# Designing a nanobody against an HdeA/HdeB family protein

The target, an HdeA/HdeB family protein: MKRLIPLLLLLVVPPAFAEEQSAWQQQKCALYADAWSRALETVGPDDINYNFLASNENFIASGCMESAGICPRSNRERDIADLLTMVLMNEGAASTFAPFRC

The starting nanobody (VHH): QLQLVETGGGLVKPGGSLRLSCVVSGFTVALYAMAWVRQAPGKELEWVSSIISFFGLTYYEDSVKGRFTISTDNAKNTLYLQMSSLKPEDTAVYYCARGLLRDPGSIDGLDHWGQGTQVTVSS

In silico complex, binder last:
């Protein structure tokens, strides 16, 4: 009699709840990725270190889920970081969604 | 060091034109909200115009709409205010400022300021 109840608990986590969290995460990441691409086009490649570029591209490719941190070191990199953080906050994301940490 | 340096002020007759410049160092004007703020003799600070170059957005205080144009030259890292049809009421010290503005009609979010340039509109 007790052996049939555990199987129903595996079905209690609905796909709709997981899909809802994923949709907001996807929206934030799409916003970040768009702002990142437009920032690079706006300011050009000068004064941007390869590690900063690669880390941002890897963050986006992970669905913005990587938590290792990206440390902006140049003036241009810090300006891009400020912009991306502002863009996210303006759309209601927490500033901590942005990956910029030293 | 962040620096904002205003130039282009002077004496002009009513109906004349001036272009103010704000040369910026230490940050990228294209990626920030930028503003012009003025202070007439004996008056409070008054927001004039804002630009968010990244989004292509410009904002103007009602009394300057159609007479003033805010712009940037991103290659020169410079903010401009083109003023035309100048009136005696436009006499003020004009400041360039940077902000993370969400409200373009507010000065509360401006965190870095230039030293100002005097504009005098007089017969």
């Amino acid at each position: 009699m007790k052996r049939l109840i555990p199987l129903l608990l595996l079905l209690v986590v609905p796909p709709a709840f997981a899909e809802e969290q994923s949709a907001w995460q996807q929206q934030k990441c799409a916003l970040y990725a768009d702002a990142w691409s437009r920032a690079l086009e706006t300011v050009g490649p000068d004064d941007i270190n390869y590690n900063f570029l690669a880390s941002n591209e890897n963050f986006i490719a992970s669905g913005c889920m990587e938590s290792a941190g990206i440390c902006p070191r140049s003036n241009r990199e810090r300006d891009i970081a400020d912009l991306l953080t502002m863009v996210l906050m303006n759309e209601g994301a927490a500033s901590t969604f942005a990956p910029f940490r030293c | 060091q962040l620096q904002l340096v205003e130039t282009g002020g002077g004496l002009v007759k009513p109906g004349g034109s001036l272009r103010l410049s704000c040369v910026v160092s230490g940050f990228t004007v294209a990626l920030y909200a930028m503003a012009w703020v003025r202070q007439a003799p004996g008056k409070e600070l008054e927001w004039v115009s804002s630009i968010i170059s990244f989004f292509g957005l410009t904002y103007y205080e009602d009394s300057v709409k159609g007479r003033f144009t805010i712009s940037t030259d991103n290659a020169k890292n410079t903010l401009y205010l083109q003023m035309s049809s100048l009136k005696p009421e436009d006499t003020a010290v004009y400041y360039c400022a940077r902000g993370l503005l969400r409200d373009p009609g507010s000065i509360d979010g401006l965190d870095h300021w230039g030293q100002g340039t005097q504009v005098t509109v007089s017969s």

The site is a helical surface where the target's acidic Asp79 and Asp82 border its hydrophobic Leu83, Met86 and Val87. Of the binder's three recognition loops, CDR1 initially contributes Thr28, Leu31 and Tyr32, CDR2 contributes Phe54 and Phe55, and CDR3 contributes Leu100. Numbering is sequential along each chain and follows no antibody scheme.

None of these binders has been made or assayed, so every structure and outcome is a computed prediction. Each mutant is built from and compared with the reference, meaning the best design so far.

## CDR2 and the edges of the interface

Binder Gly105 and Asp111, in CDR3, have no lasting contact with the target. True or false: would G105I/D111A cost the binder some predicted binding?

Prediction: True, binding weakens, and the reference stays. The mutant cannot be placed reliably on the target, so contacts offer no explanation.

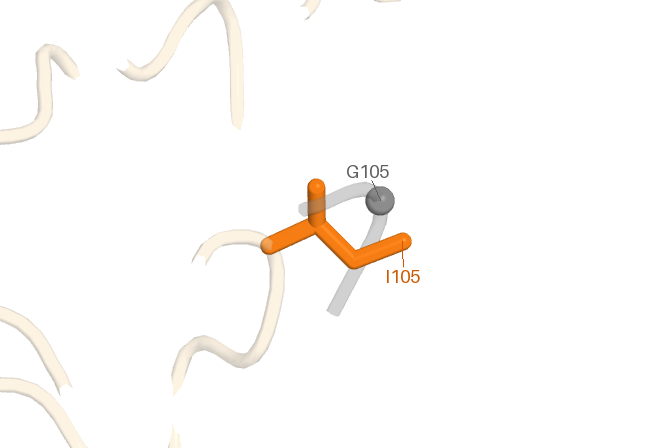
G105I, with no target residue near enough to draw; close-ups show old side chains gray, new ones orange and target residues blue. Only one of the repeated predictions is pictured each time, with dashes for its possible hydrogen bonds; only those that persist from model to model count as bonds in the text.

Binder Ile52 in CDR2 and Leu101 in CDR3 also lack consistent target partners. Does I52F/L101S compromise modelled binding?

Prediction: No, it is a large improvement and becomes the reference. Phe52 rests against target Leu83 and Met86, and binder Phe55 and Arg102 also reach that methionine, while Ser101 finds no partner. The new ring plausibly covers hydrophobic surface, though neither substitution is tried alone.

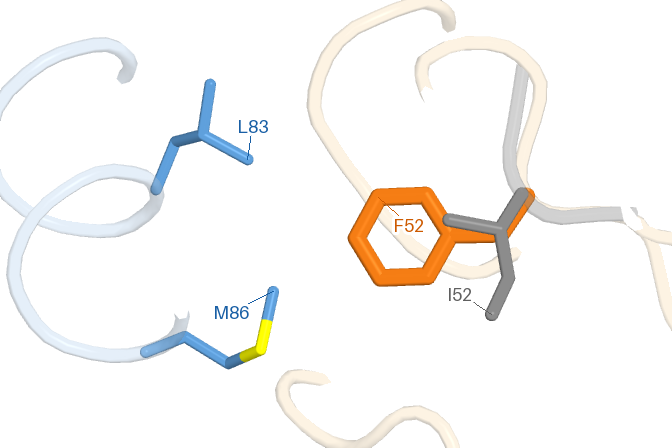
I52F with target Leu83 and Met86.

Binder Phe27, in CDR1, only grazes target Asp79. Does F27N leave predicted binding intact?

Prediction: No, it impairs binding and is dropped. Asn27 grazes the same aspartate, so contacts do not explain the loss. The ring may support the loop's shape.

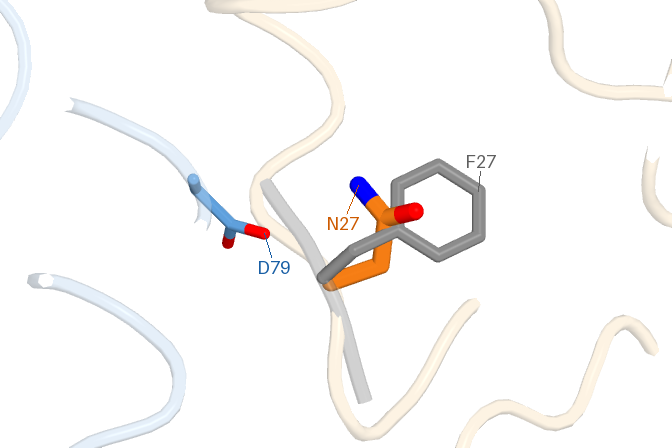
F27N with target Asp79.

## The CDR3 loop

Binder Arg102 lies against target Met86. In your opinion, does R102M push predicted affinity up or down?

Prediction: Up, and this mutant becomes the reference. Met102 meets target Asn90. Binder Tyr32 gains contact with target Met86 as binder Phe55 loses it, and binder Leu100 settles against target Asp82 and Met86. A flexible, uncharged side chain may suit this uncharged end of the site.

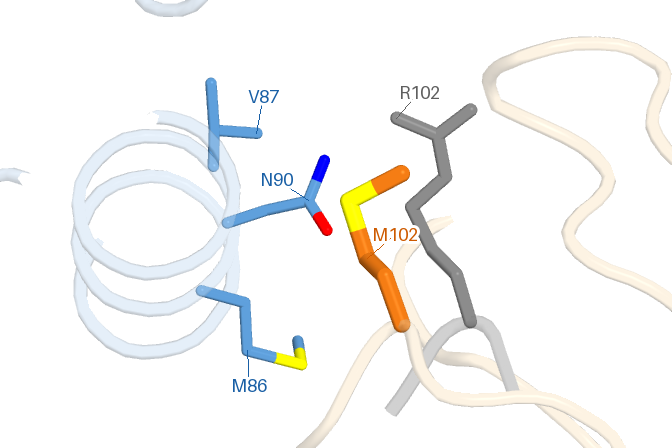
R102M with target Met86, Val87 and Asn90.

Next door, binder Asp103 has no regular target partner. True or false: does D103T strengthen computed binding?

Prediction: False; binding is essentially unchanged, and the reference stays. Thr103 also remains unengaged, which probably explains why removing the charge matters little.

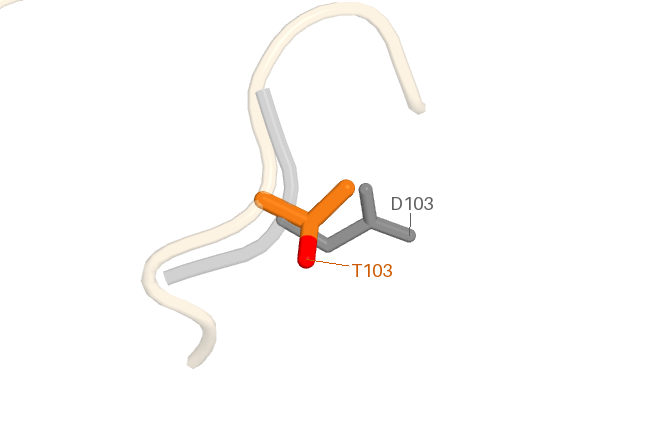
D103T, with no target residue near enough to draw.

## CDR1 and target Asp79

Binder Leu31 nestles among target Thr42, Val43, Asp79 and Ile80. Will L31F let the modelled binder engage more strongly?

Prediction: No, far less strongly, so leucine stays. Phe31 adds target Ala39 and Leu83 to its contacts, but binder Tyr32 and Leu100 lose target Met86, and Leu100 also loses target Asp82. The bulkier ring may shift the binder, disturbing packing elsewhere.

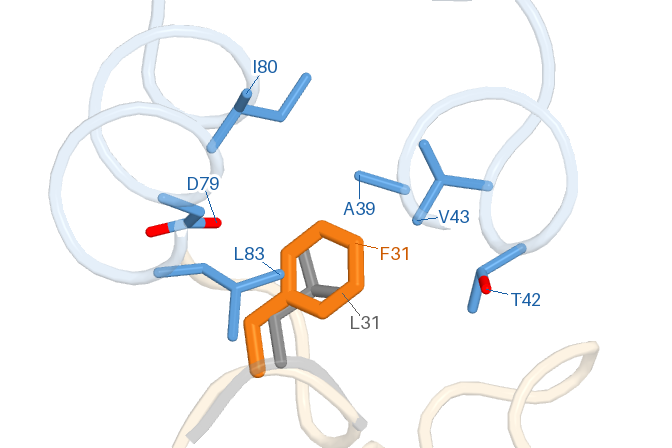
L31F with target Ala39, Thr42, Val43, Asp79, Ile80 and Leu83.

Binder Thr28 hydrogen-bonds to target Asp79 through both backbone and side chain, while binder Met102 touches target Asn90. True or false: would T28H/M102Q sacrifice predicted binding?

Prediction: True, a great deal, and the pair is discarded. His28 touches target Val43 but keeps only the backbone bond, and Gln102 meets target Met86 instead of Asn90. Losing threonine's hydroxyl may matter, although either substitution could be responsible.

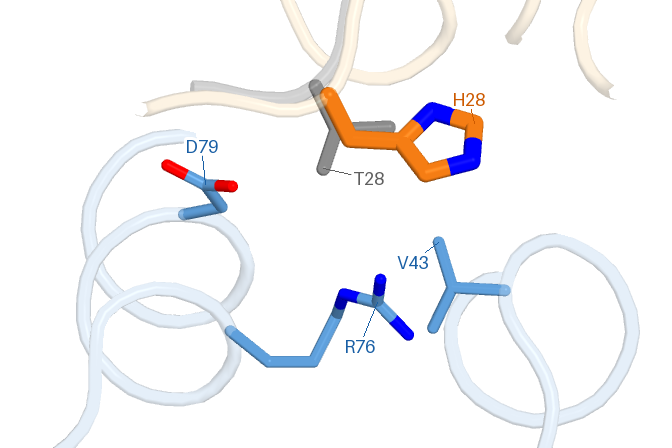
T28H with target Val43, Arg76 and Asp79.

Binder Phe27 still just brushes target Asp79. Does F27E compromise computed binding relative to the reference?

Prediction: Yes, severely, and it is not kept. Glu27 puts a negative charge near that aspartate, and binder Leu31, Tyr32 and Leu100 each lose some packing. Repulsion probably compounds the loss of the ring.

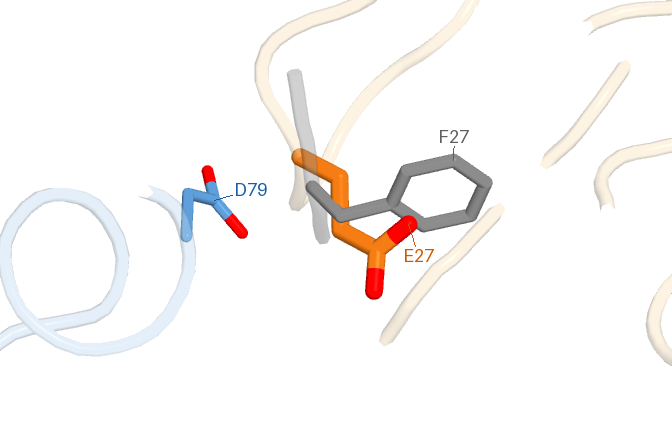
F27E with target Asp79.

## CDR3 and target Met86

Binder Leu100 rests on target Asp82 and Met86, and binder Met102 on target Asn90. Does L100H/M102L leave modelled binding intact?

Prediction: No, it impairs binding, so the reference stands. Leu102 retains target Asn90, but His100 only skims the old partners, and binder Tyr32 loses target Met86. The more polar histidine may pack less well, though its effect is not isolated.

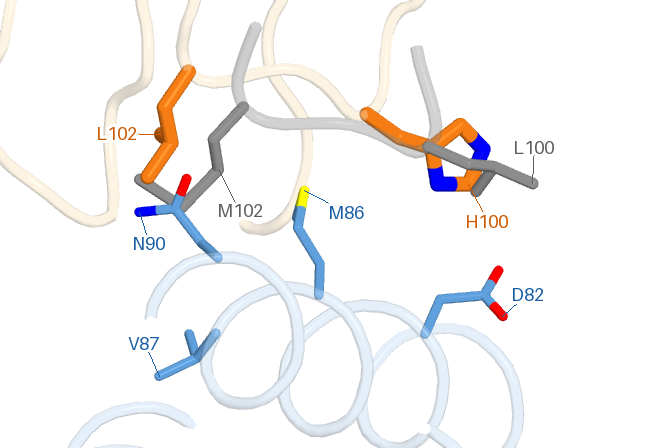
L100H/M102L with target Asp82, Met86, Val87 and Asn90.

Binder Gly99 makes only glancing contact with target Met86. Would you expect G99W to move predicted affinity up or down?

Prediction: Sharply down, so glycine stays. Trp99 finds no stable target contact, while binder Leu31, Tyr32 and Leu100 give up some packing. The loop may need glycine's small size or backbone freedom.

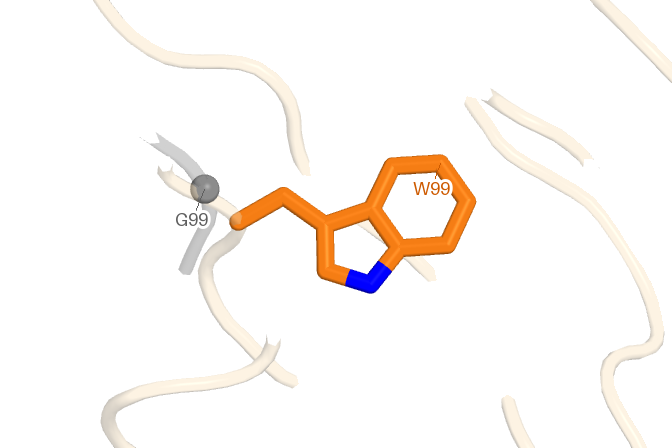
G99W, with no target residue near enough to draw.

## CDR1 and its neighbouring loops

Binder Leu31 contacts target Thr42, Val43, Asp79 and Ile80, while binder Phe55 covers target Val87. True or false: does L31G/F55Y strengthen predicted binding?

Prediction: False; binding is much weaker, and both substitutions are dropped. No dependable pose emerges. Removing a well-seated leucine is a plausible cause, but the tyrosine's contribution is unknown.

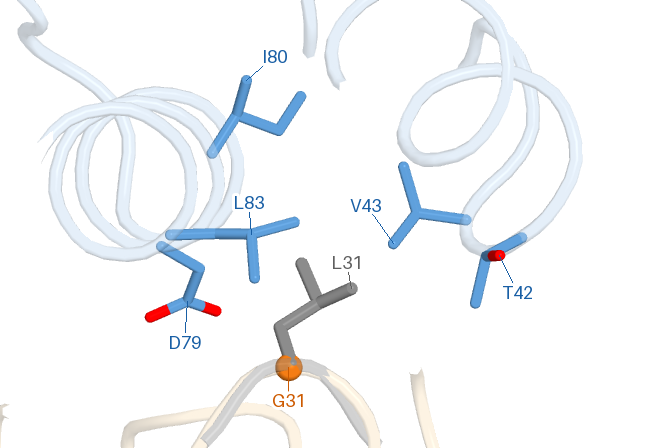
L31G laid onto the reference's pose, with target Thr42, Val43, Asp79, Ile80 and Leu83.

Return to binder Phe27, at the fringe of target Asp79. With the reference now carrying Met102, will F27N let the modelled binder engage more strongly?

Prediction: No, much less strongly, and phenylalanine stays. Asn27 remains at the fringe, and binder Leu31 even gains target Leu83. Contacts again fail to explain the loss, suggesting a structural role for the ring.

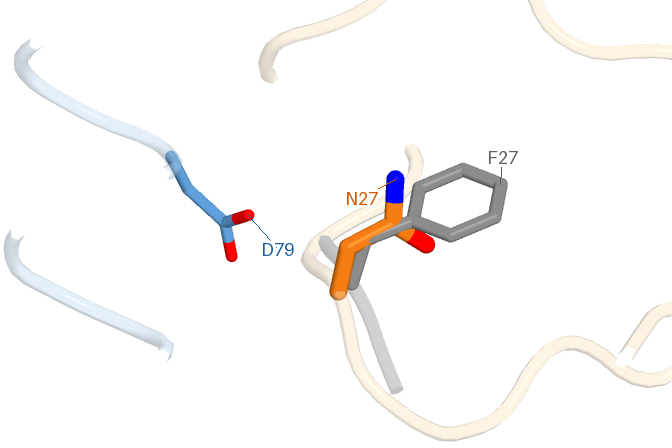
F27N with target Asp79.

Binder Ala33 makes no sustained target contact. True or false: would A33L cost some computed binding?

Prediction: False; the mutant gains binding and becomes the reference. Leu33 has no steady partner either, but binder Met102 takes over contact with target Met86 from binder Leu100. The benefit is probably indirect, perhaps through packing that repositions CDR3.

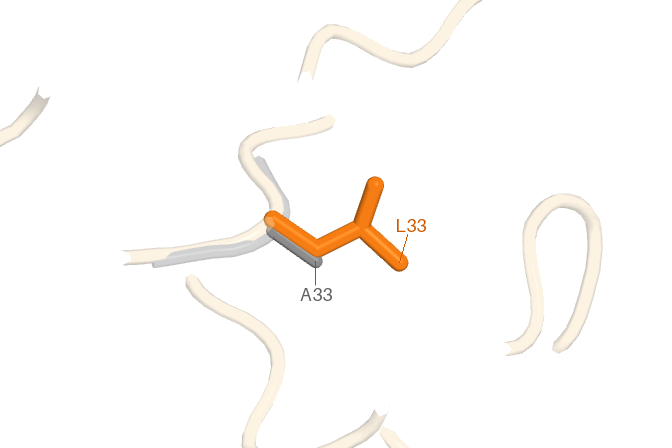
A33L, with no target residue near enough to draw.

Binder Leu33 stays clear of the target, while binder Met102 now spans target Met86 and Asn90. Does L33A/M102F compromise predicted binding?

Prediction: Yes, greatly, and the reference holds. Neither new residue engages the target, and binder Tyr32 loses target Met86, although binder Phe52 and Phe55 gain it. Undoing A33L presumably explains part of the loss, and a rigid ring may fit poorly where methionine can bend.

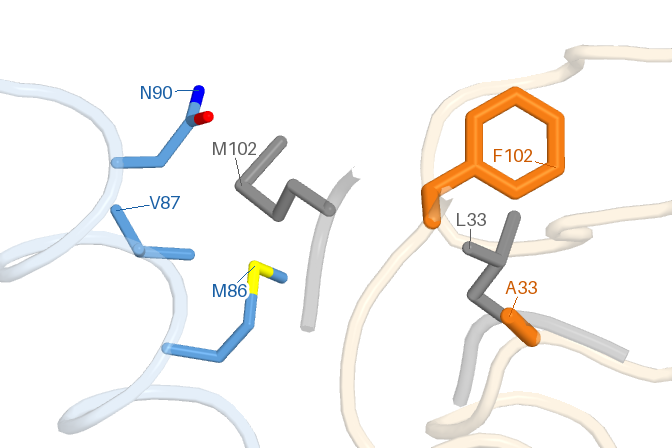
L33A/M102F with target Met86, Val87 and Asn90.

Binder Tyr32 hydrogen-bonds to target Asp79 and Asp82 and lies against both and target Met86, which binder Ser101 scarcely reaches. Does Y32R/S101I leave computed binding intact?

Prediction: No, it impairs binding badly and is set aside. Arg32 forms salt bridges with both aspartates but loses target Met86, which Ile101 only brushes. Binder Leu31 loses target Thr42, and binder Met102 loses target Asn90. Charge pairing apparently cannot offset the disruption, whichever substitution causes it.

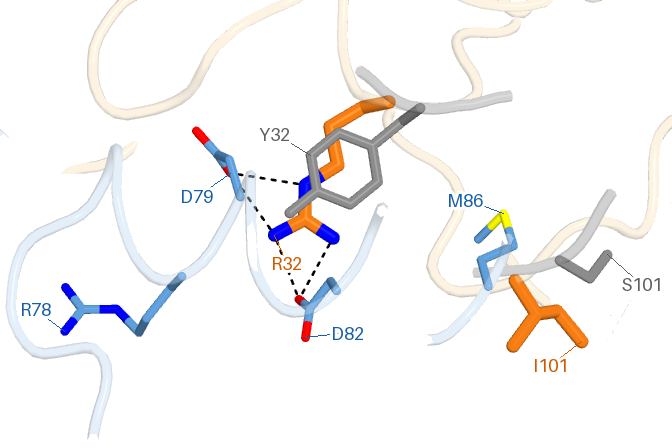
Y32R/S101I with target Arg78, Asp79, Asp82 and Met86.

Y32F removes only the hydroxyl through which binder Tyr32 bonds to target Asp79 and Asp82. What is your view: does predicted affinity rise or fall?

Prediction: It falls steeply, so tyrosine stays. Phe32 keeps the packing against target Asp79, Asp82 and Met86 but loses the hydrogen bonds, which makes them the likely reason.

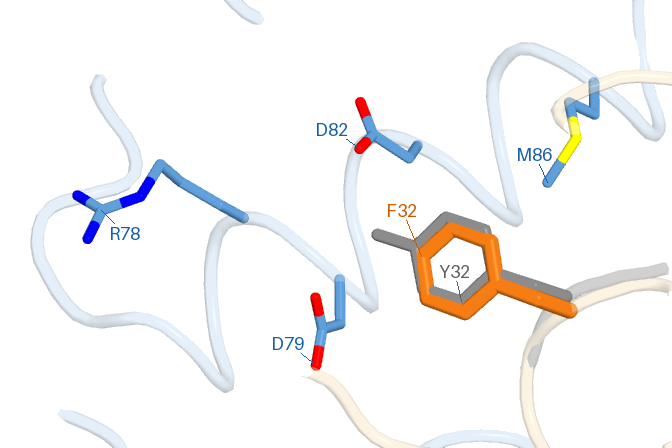
Y32F with target Arg78, Asp79, Asp82 and Met86.

## The whole interface

The best design carries A33L/I52F/L101S/R102M. Its interface is modelled with confidence, and it is predicted to bind far better than the starting nanobody.

Its sequence: QLQLVETGGGLVKPGGSLRLSCVVSGFTVALYLMAWVRQAPGKELEWVSSIFSFFGLTYYEDSVKGRFTISTDNAKNTLYLQMSSLKPEDTAVYYCARGLSMDPGSIDGLDHWGQGTQVTVSS

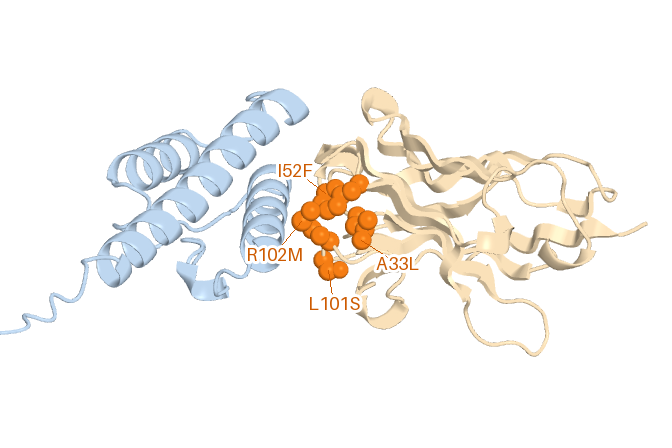
The final complex, with the target pale blue, the binder pale orange and side chains that differ from the start as orange spheres.

For the target's Asp79 and Asp82, the predictions favor hydroxyl-bearing partners: binder Tyr32 and, less certainly, Thr28. For its hydrophobic surface, they favor a moderately sized leucine at binder position 31, accompanied by Phe52 and Phe54 on target Leu83 and Phe55 on target Val87. Flexible binder Met102 suits target Met86 and Asn90, while binder Phe27, Leu33 and Gly99 appear to support the interface indirectly.

The predictions argue against large rings at binder positions 31 and 99, and probably 102, against polar or acidic replacements for Phe27, and against removing the hydroxyl of Tyr32.